# Designing a minibinder against a BYS1 domain protein

The starting design was an 80-residue helical minibinder, and it had no reliably modelled position on its target, a BYS1 domain protein from Pleosporineae. All structures and binding effects described here were computed, not measured.

Target sequence: MRFSAVVTTLTITAATTHAATNTIHNNCAYDIWYTSVGSKNPAPPEKLSAGQYAEEEQYFDTTGTAIKITKSETGLYTSKPVLHFAYSYNKGKQIYYGLSSHAGFDFWGEKLTLGPIEGESGTVITWDGKPGVDYTAAYLGGELDLILVLCAKK

Starting binder sequence: QLGAAYENLLRQAIQIIENPDLDDDEVLRQVEALFFMFYAMHIRDIPDPERRREALRRLEALREFIRRQIRRRRRRRRRQ

A model of the two together, with the target as the first chain:
């Protein structure tokens, strides 16, 4: 197989290189904008086109961390609804994660899921067409890659 | 608005404190993570500074109550 030596090398390399990641999958038929927020100045919102993925490394911040999501480029500054993918990362030990929505809700009728990436185990938070109950999920088994799917298939 | 969120935070924190499978350091770490999450999810982006300060004062009061429960848990476990 073309990958036999690469598989061994990749296993070792993966163990040394990166924190666990957060992914946003925009499975909606429309664009969204996102930015990662902690105690530092956030970058300007970036567009994530319909059907596309964005990925960033998880990090710890004493003010909490969130990826903020809006349905317009200026939504964060114009009192539009903001979806929060919030998390609390402790490298090598645990991650807490949750969804919240501020200044209203922009995804009425859509399914949202936040949980482990495919192939990993952990709690999946599901909001089905409306904001769900407030809940913070925990993964206590070390590193966990997370994915938020906007407009998940029913 | 925030009332249900504070009730959920209290419920989750007490569940951690009452979990006999967690040692005292794990209880502290997990409770601290809940309070960080609550701030990020509900308080940081409150636009009115006075409302944000009041929400934070309420969070800090709840944190102190929970710290007392953690201390009581530690005392009970040392008696076993």
């Amino acid at each position: 197989m073309r990958f036999s030596a690469v598989v061994t090398t990749l296993t070792i390399t993966a163990a040394t290189t990166h924190a666990a990641t957060n992914t946003i999958h925009n499975n909606c038929a429309y664009d969204i904008w996102y930015t990662s927020v902690g105690s530092k100045n956030p970058a300007p919102p970036e567009k994530l086109s319909a059907g596309q993925y964005a990925e960033e490394e998880q990090y710890f911040d004493t003010t909490g961390t969130a990826i903020k999501i809006t349905k317009s480029e200026t939504g964060l500054y114009t009192s539009k609804p903001v979806l929060h993918f919030a998390y609390s990362y402790n490298k090598g030990k645990q991650i807490y994660y949750g969804l919240s929505s501020h200044a209203g809700f922009d995804f009425w009728g859509e399914k949202l899921t936040l949980g482990p990436i495919e192939g990993e185990s952990g709690t999946v938070i599901t909001w089905d067409g409306k904001p769900g109950v407030d809940y913070t999920a925990a993964y206590l088994g070390g590193e966990l890659d997370l994915i938020l799917v906007l407009c998940a298939k029913k | 608005q925030l009332g249900a969120a504070y009730e959920n935070l209290l419920r989750q924190a007490i569940q951690i404190i009452e979990n006999p499978d967690l040692d005292d350091d794990e209880v502290l770490r997990q409770v601290e993570a809940l309070f960080f999450m609550f701030y990020a999810m509900h308080i940081r982006d409150i636009p009115d500074p006075e409302r944000r300060r009041e929400a934070l004062r309420r969070l800090e009061a709840l944190r102190e109550f929970i710290r007392r429960q953690i201390r009581r848990r530690r005392r009970r476990r040392r008696r076993q």

Each design was made from the current lead, meaning the best design up to that point, and compared with it. Swaps always refer to the binder.

## 1. M37E

On this prediction, M37E would make binding weaker. It replaced a hydrophobic side chain in the binder's second helix with an acidic one. Neither version settled convincingly on the target, so contacts could not explain the loss, and Met37 stayed.

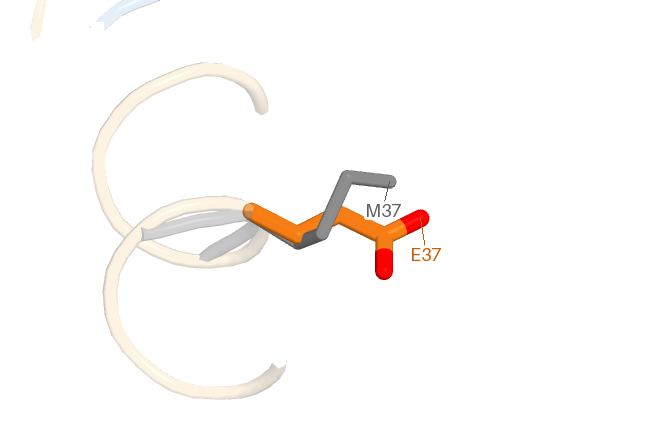
M37E with the old binder laid onto the new pose, the old side chain gray and the new one orange; target residues, blue in close-ups, are too distant to be drawn here. Only one of the repeated predictions is pictured each time, with dashes for its possible hydrogen bonds; some don't hold up in repeat predictions, and the text doesn't count them.

## 2. M41F

With M41F in place, the binder was predicted to hold the target more loosely. A rigid aromatic ring replaced a flexible methionine one turn further along the helix. The binding position remained uncertain, leaving the cause unknown, and the swap was dropped.

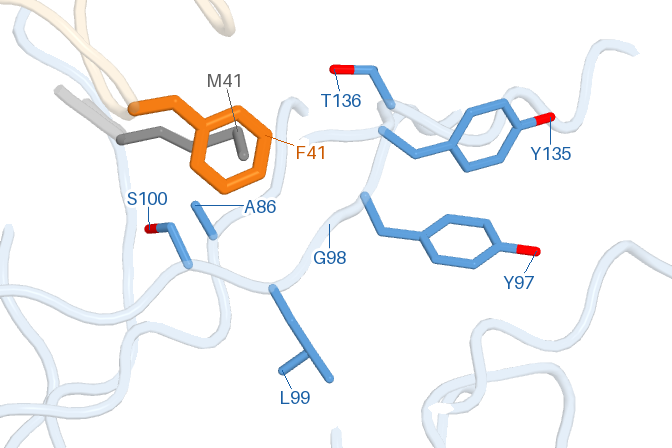
M41F beside target residues including Gly98, Leu99 and Ser100.

## 3. A5G

Consider A5G, which made little difference to predicted binding. Glycine generally destabilizes a helix, but any such cost in the first helix did not show here. The binder still lacked a dependable pose, and Ala5 stayed.

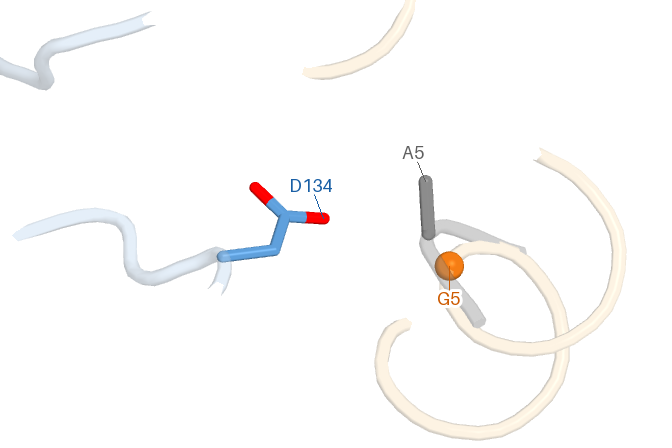
A5G beside target Asp134.

## 4. H42K

The modelled interface with H42K was about as good as the current lead's. Lysine put a long, positively charged side chain in the second helix without giving the binder a definite place to sit. His42 was retained.

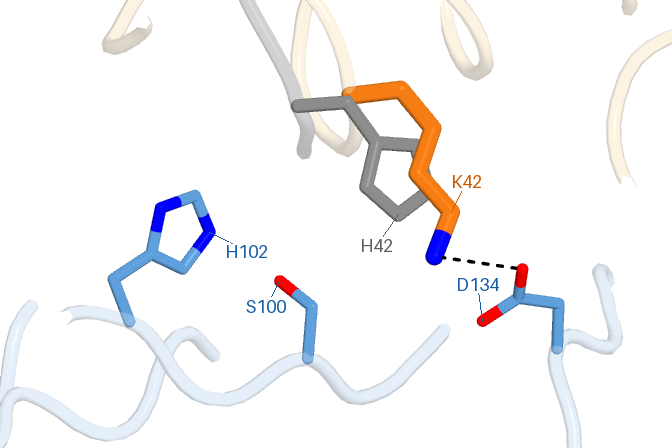
H42K beside target Ser100, His102 and Asp134.

## 5. R29L and M41Y

Together, R29L and M41Y were predicted to weaken binding. The second helix lost a positive charge and gained a large aromatic ring. With no trustworthy pose before or after, neither swap could be singled out, and both were discarded.

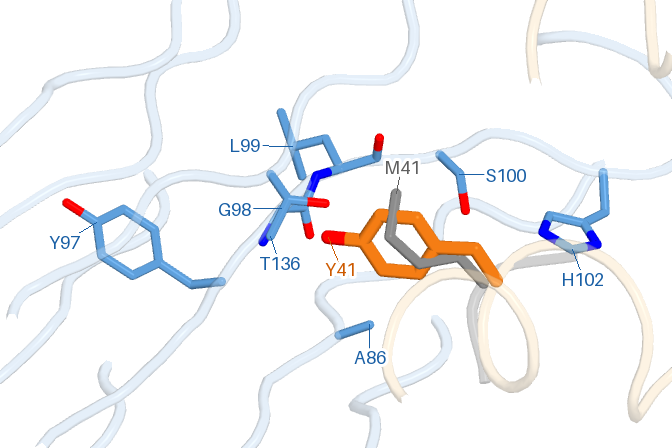
M41Y beside target residues including Gly98, Ser100 and His102.

## 6. F36Q and M37V

Once F36Q and M37V were introduced, the binder was predicted to grip the target far more tightly. A well-defined pose appeared, with the second helix lying against the target's strands and adjoining loops. Binder Gln36 rested on target Thr62 and hydrogen-bonded to Ser88, while binder Val37 nestled among target Tyr87, Ser88, Tyr96 and Thr136.

A polar amide plausibly suited the hydroxyl-bearing patch, and a compact hydrophobic group the space beside the tyrosines. The swaps came together, so the credit could not be divided. This design became the current lead.

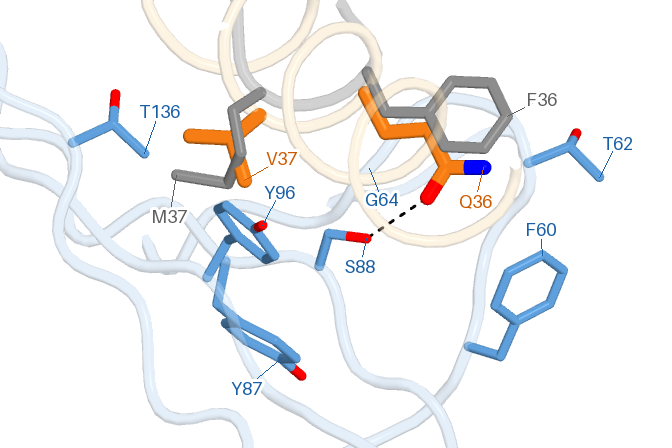
F36Q and M37V with target residues including Thr62, Tyr87, Ser88, Tyr96 and Thr136.

## 7. Q36N

Next came Q36N, which hurt predicted binding badly. Asparagine keeps the amide but is one carbon shorter. It hydrogen-bonded to the backbone of target Thr62, but lost glutamine's packing on that residue and its bond to Ser88. Binder Val37 also left Ser88, and new contacts with target Ala86 and Lys93 did not compensate. Reach therefore seemed to matter as well as polarity, and Gln36 stayed.

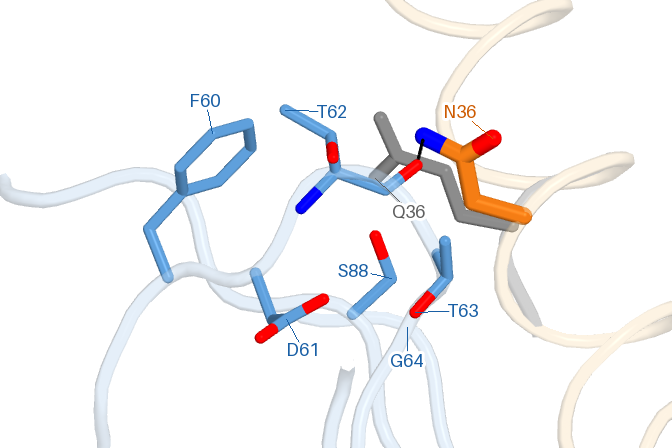
Q36N with target residues including Thr62, Thr63 and Ser88.

## 8. R44K

The interface with R44K was computed to be poorer than the current lead's. Arg44, in a binder loop, had hydrogen-bonded to the backbone of target Val37, Thr63 and Gly64 and to the Thr63 side chain, while resting on Gly38. Lysine kept the bonds to Thr63 and Gly64, traded the Val37 bond for one to Gly38, and moved its packing to Thr63.

Since the charge was unchanged, arginine's broad, flat guanidinium group may simply have fitted these backbone groups better. Arg44 was kept.

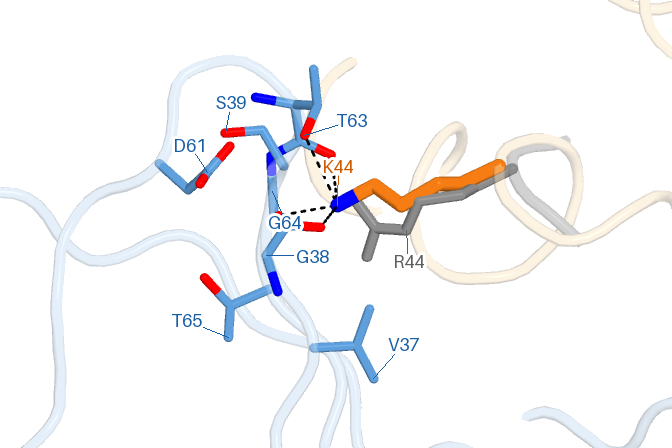
R44K with target residues including Val37, Gly38, Thr63 and Gly64.

## 9. I16V and A40L

On this prediction, I16V with A40L would make binding much weaker. In the binder's first helix, Ile16 had only grazed target Tyr96, and valine made no lasting contact. In the second, Leu40 kept alanine's contact with target Gly64 and backbone bond to His84, and added packing on Thr65 and Ala86.

Elsewhere, binder Gln12 and Gln36 gained contacts, but Arg29 lost its backbone bond to target Gln94, and Gln36 and Tyr39 lost their packing on target Thr62 and Thr63. The helix may have shifted, though either swap could have been responsible. Neither was kept.

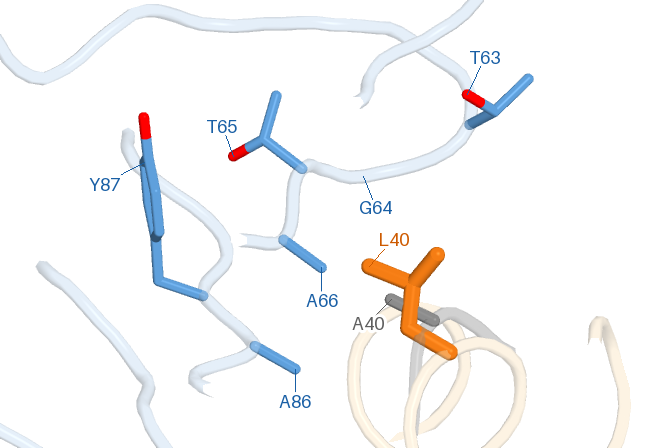
A40L with target residues including Gly64, Thr65 and Ala86.

## 10. Y39D

With Y39D, the binder was expected to bind far more loosely. Its Tyr39, in the second helix, had lain against target Thr63, which aspartate hardly reached. Binder Arg44 also lost its packing on target Gly38. A short, charged group was probably a poor substitute for a ring covering this loop, and Tyr39 stayed.

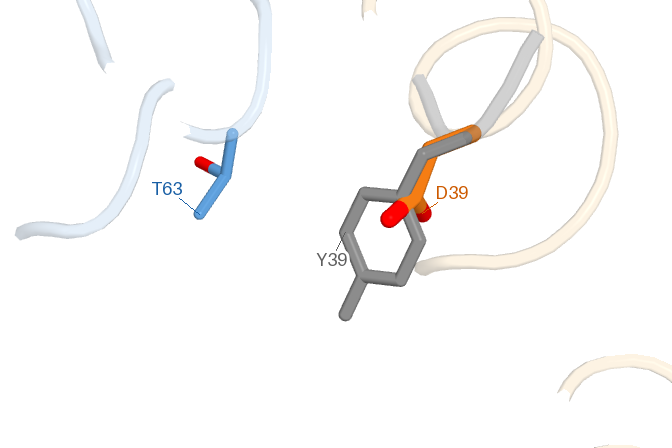
Y39D beside target Thr63.

## 11. A40W

Now take A40W, which helped predicted binding greatly. Alanine had touched target Gly64 and made a backbone bond to His84. Tryptophan kept both, spread across target Val37, Gly38, Thr65 and Ala66, and hydrogen-bonded to the backbone of Thr63 and Gly64. Binder Gln36 shifted its packing to target Thr63, while binder Asn8 and Gln12 lost bonds to the backbone of target Asp134 and Thr136.

Small target residues leave room for a large ring and expose their backbone. Indole offers both a flat surface and an NH donor, which leucine lacks, and this probably explained the fit. The design became the current lead.

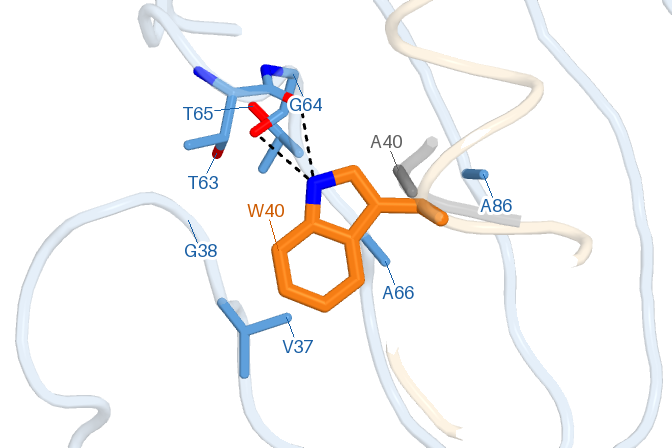
A40W with target residues including Val37, Gly38, Thr63, Gly64, Thr65 and Ala66.

## 12. H42N

The predicted interface with H42N fell below that of the current lead. Binder His42 had both hydrogen-bonded to and packed against target Asp134, whereas asparagine kept only the bond. Binder Ala5 and Arg29 picked up contacts, but these did not make up the difference. The ring's surface apparently contributed in this pose, and His42 stayed.

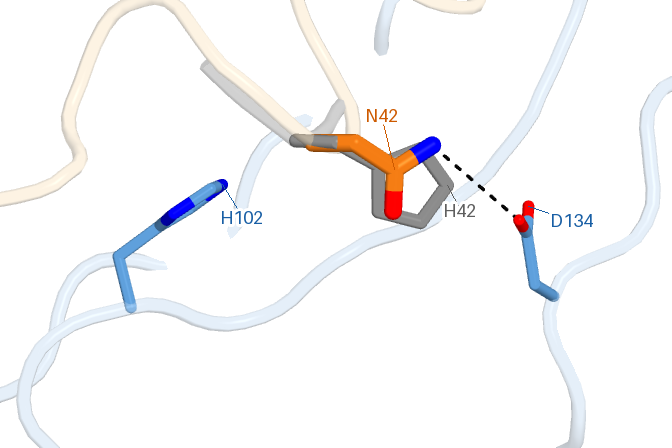
H42N beside target His102 and Asp134.

## 13. M41V

By this prediction, M41V would weaken binding sharply. Binder Met41 had lain over target Gly98 and Ser100, with backbone bonds to Ser100 and His102. With valine, the model no longer placed the binder reliably. A short side chain that branches next to the backbone may have failed to reach across the strand, and it also suits a helix less well. The swap was rejected.

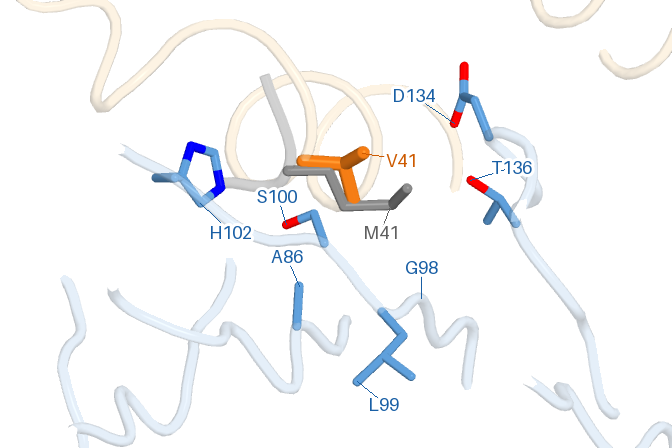
M41V with target residues including Gly98, Ser100 and His102.

## 14. V37A

Once V37A was made, the binder was predicted to hold on much more loosely. Its Val37 had packed among target Tyr87, Ser88, Tyr96 and Thr136, and with alanine the defined pose disappeared. Removing two methyl groups probably left this space underfilled. Val37 stayed.

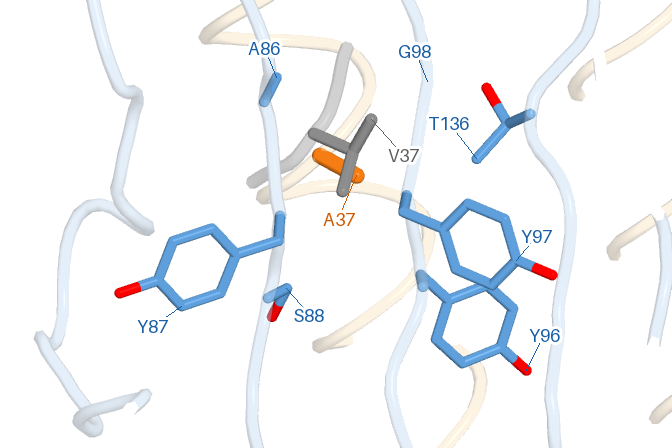
V37A with target residues including Tyr87, Ser88, Tyr96 and Thr136.

## 15. M41H

Consider M41H, which helped predicted binding. Histidine kept methionine's packing on target Gly98 and Ser100 and added Leu99, although the backbone bonds to Ser100 and His102 were lost. Binder Trp40 extended to target Lys68 and Ala86, and Arg29 to Asn90, while binder Leu34 and Val37 each gave up a contact.

A modest, polar ring may have suited this flat stretch of strand. Aromaticity alone seemed an unlikely explanation, since phenylalanine, and tyrosine paired with R29L, had fared worse, albeit before any pose was established. This design became the current lead.

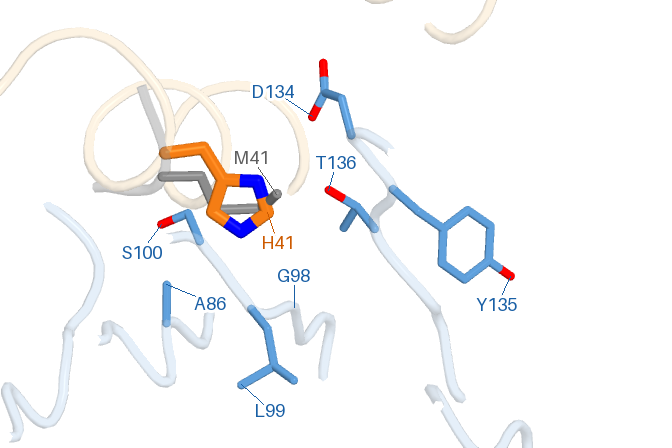
M41H with target residues including Gly98, Leu99 and Ser100.

## 16. N8R and H42Y

With N8R and H42Y, the computed interface was worse than the current lead's. Neither asparagine nor arginine at binder position 8, in the first helix, made steady contact with the target. Tyr42 packed on target Asp134 but lost histidine's hydrogen bond, even as binder His41 gained bonds to target Ser100 and Thr136 and packing on Asp134.

Alongside H42N, this suggested that position 42 worked best with both packing and a bond, although an effect of N8R could not be excluded. Both swaps were dropped.

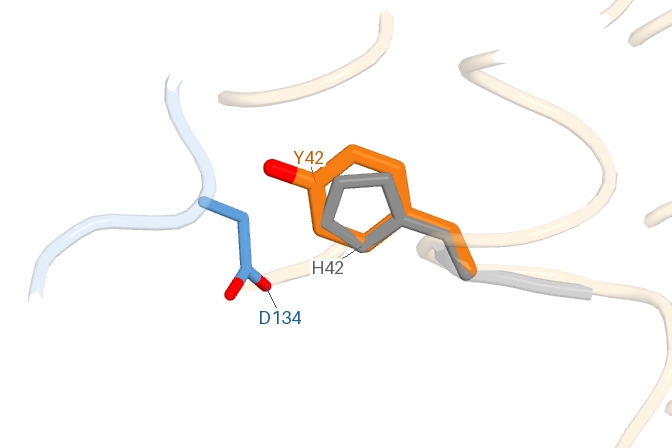
H42Y beside target Asp134.

## 17. Q30S and F35A

On this prediction, Q30S with F35A would leave binding about the same. Both lay in the second helix. Binder Gln30 had packed on target Tyr96 and Leu140; serine lost Leu140 but touched and hydrogen-bonded to Tyr96. Position 35 had no persistent target contact either way. Binder Leu34 regained target Thr136, while Asp45 lost its packing on His84. Gains and losses may have balanced, and the current lead was unchanged.

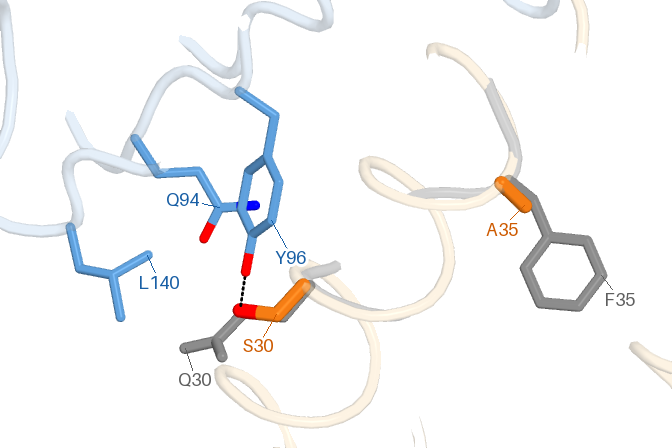
Q30S and F35A with target Gln94, Tyr96 and Leu140.

## 18. W40A

With W40A, the binder was predicted to bind far more loosely. Alanine kept contact with target Gly64 and Thr65 and the backbone bond to His84. It lost tryptophan's packing on target Val37, Gly38, Ala66, Lys68 and Ala86, and the bonds to Thr63, Gly64 and His102. Binder Asn8 and Gln12 recovered their earlier bonds without rescuing the design. The reversal supported the indole's role as an anchor, and Trp40 stayed.

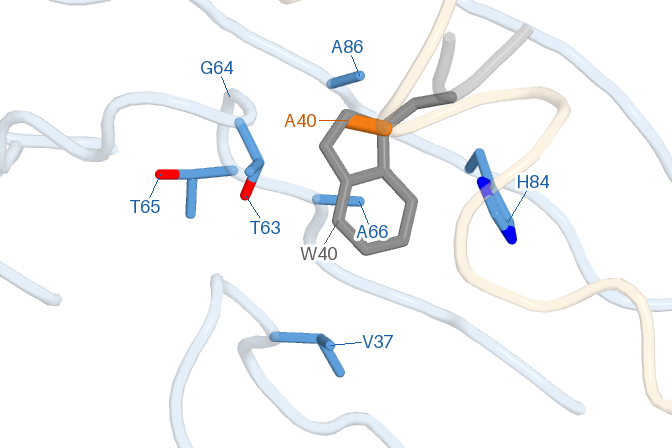
W40A with target residues including Val37, Gly64, Thr65, Ala66 and Ala86.

## What the target wants from a binder

The best design overall was design 15, carrying F36Q, M37V, A40W and M41H. It had a well-defined modelled interface and was predicted to bind far better than the start.

Final binder sequence: QLGAAYENLLRQAIQIIENPDLDDDEVLRQVEALFQVFYWHHIRDIPDPERRREALRRLEALREFIRRQIRRRRRRRRRQ

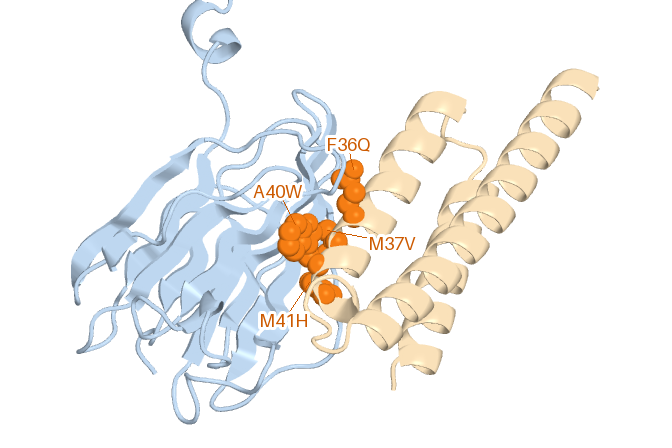
The whole final complex, with the target pale blue, the binder pale orange and side chains that differ from the start shown as orange spheres.

The predictions favored one helix laid across the target's strands and neighboring loops, with binder positions 36, 37, 40 and 41 at its center. Position 36 wanted an amide long enough to reach target Ser88, and position 37 a compact hydrophobic group beside Tyr87, Tyr96 and Thr136. Position 40 wanted tryptophan, covering the small residues around target Gly64 and bonding to their backbone. Position 41 did best with histidine over target Gly98 to Ser100.

Around that core, the predictions favored binder Tyr39, Arg44, and a His42 that both packed on and bonded to target Asp134. In the final model, binder Gln30, Ala33 and Leu34 covered target Tyr96, and Asp45 formed a salt bridge with target Lys68. Binder Arg29 touched target Asn90 and Lys93 despite sharing the lysine's charge. None of these last five positions was tested alone.

The predictions argued against shortening the side chains at positions 36, 37 and 40, and against aspartate at 39, valine at 41, asparagine at 42 or lysine at 44. Keeping a residue's charge or functional group was not enough when its reach or shape changed.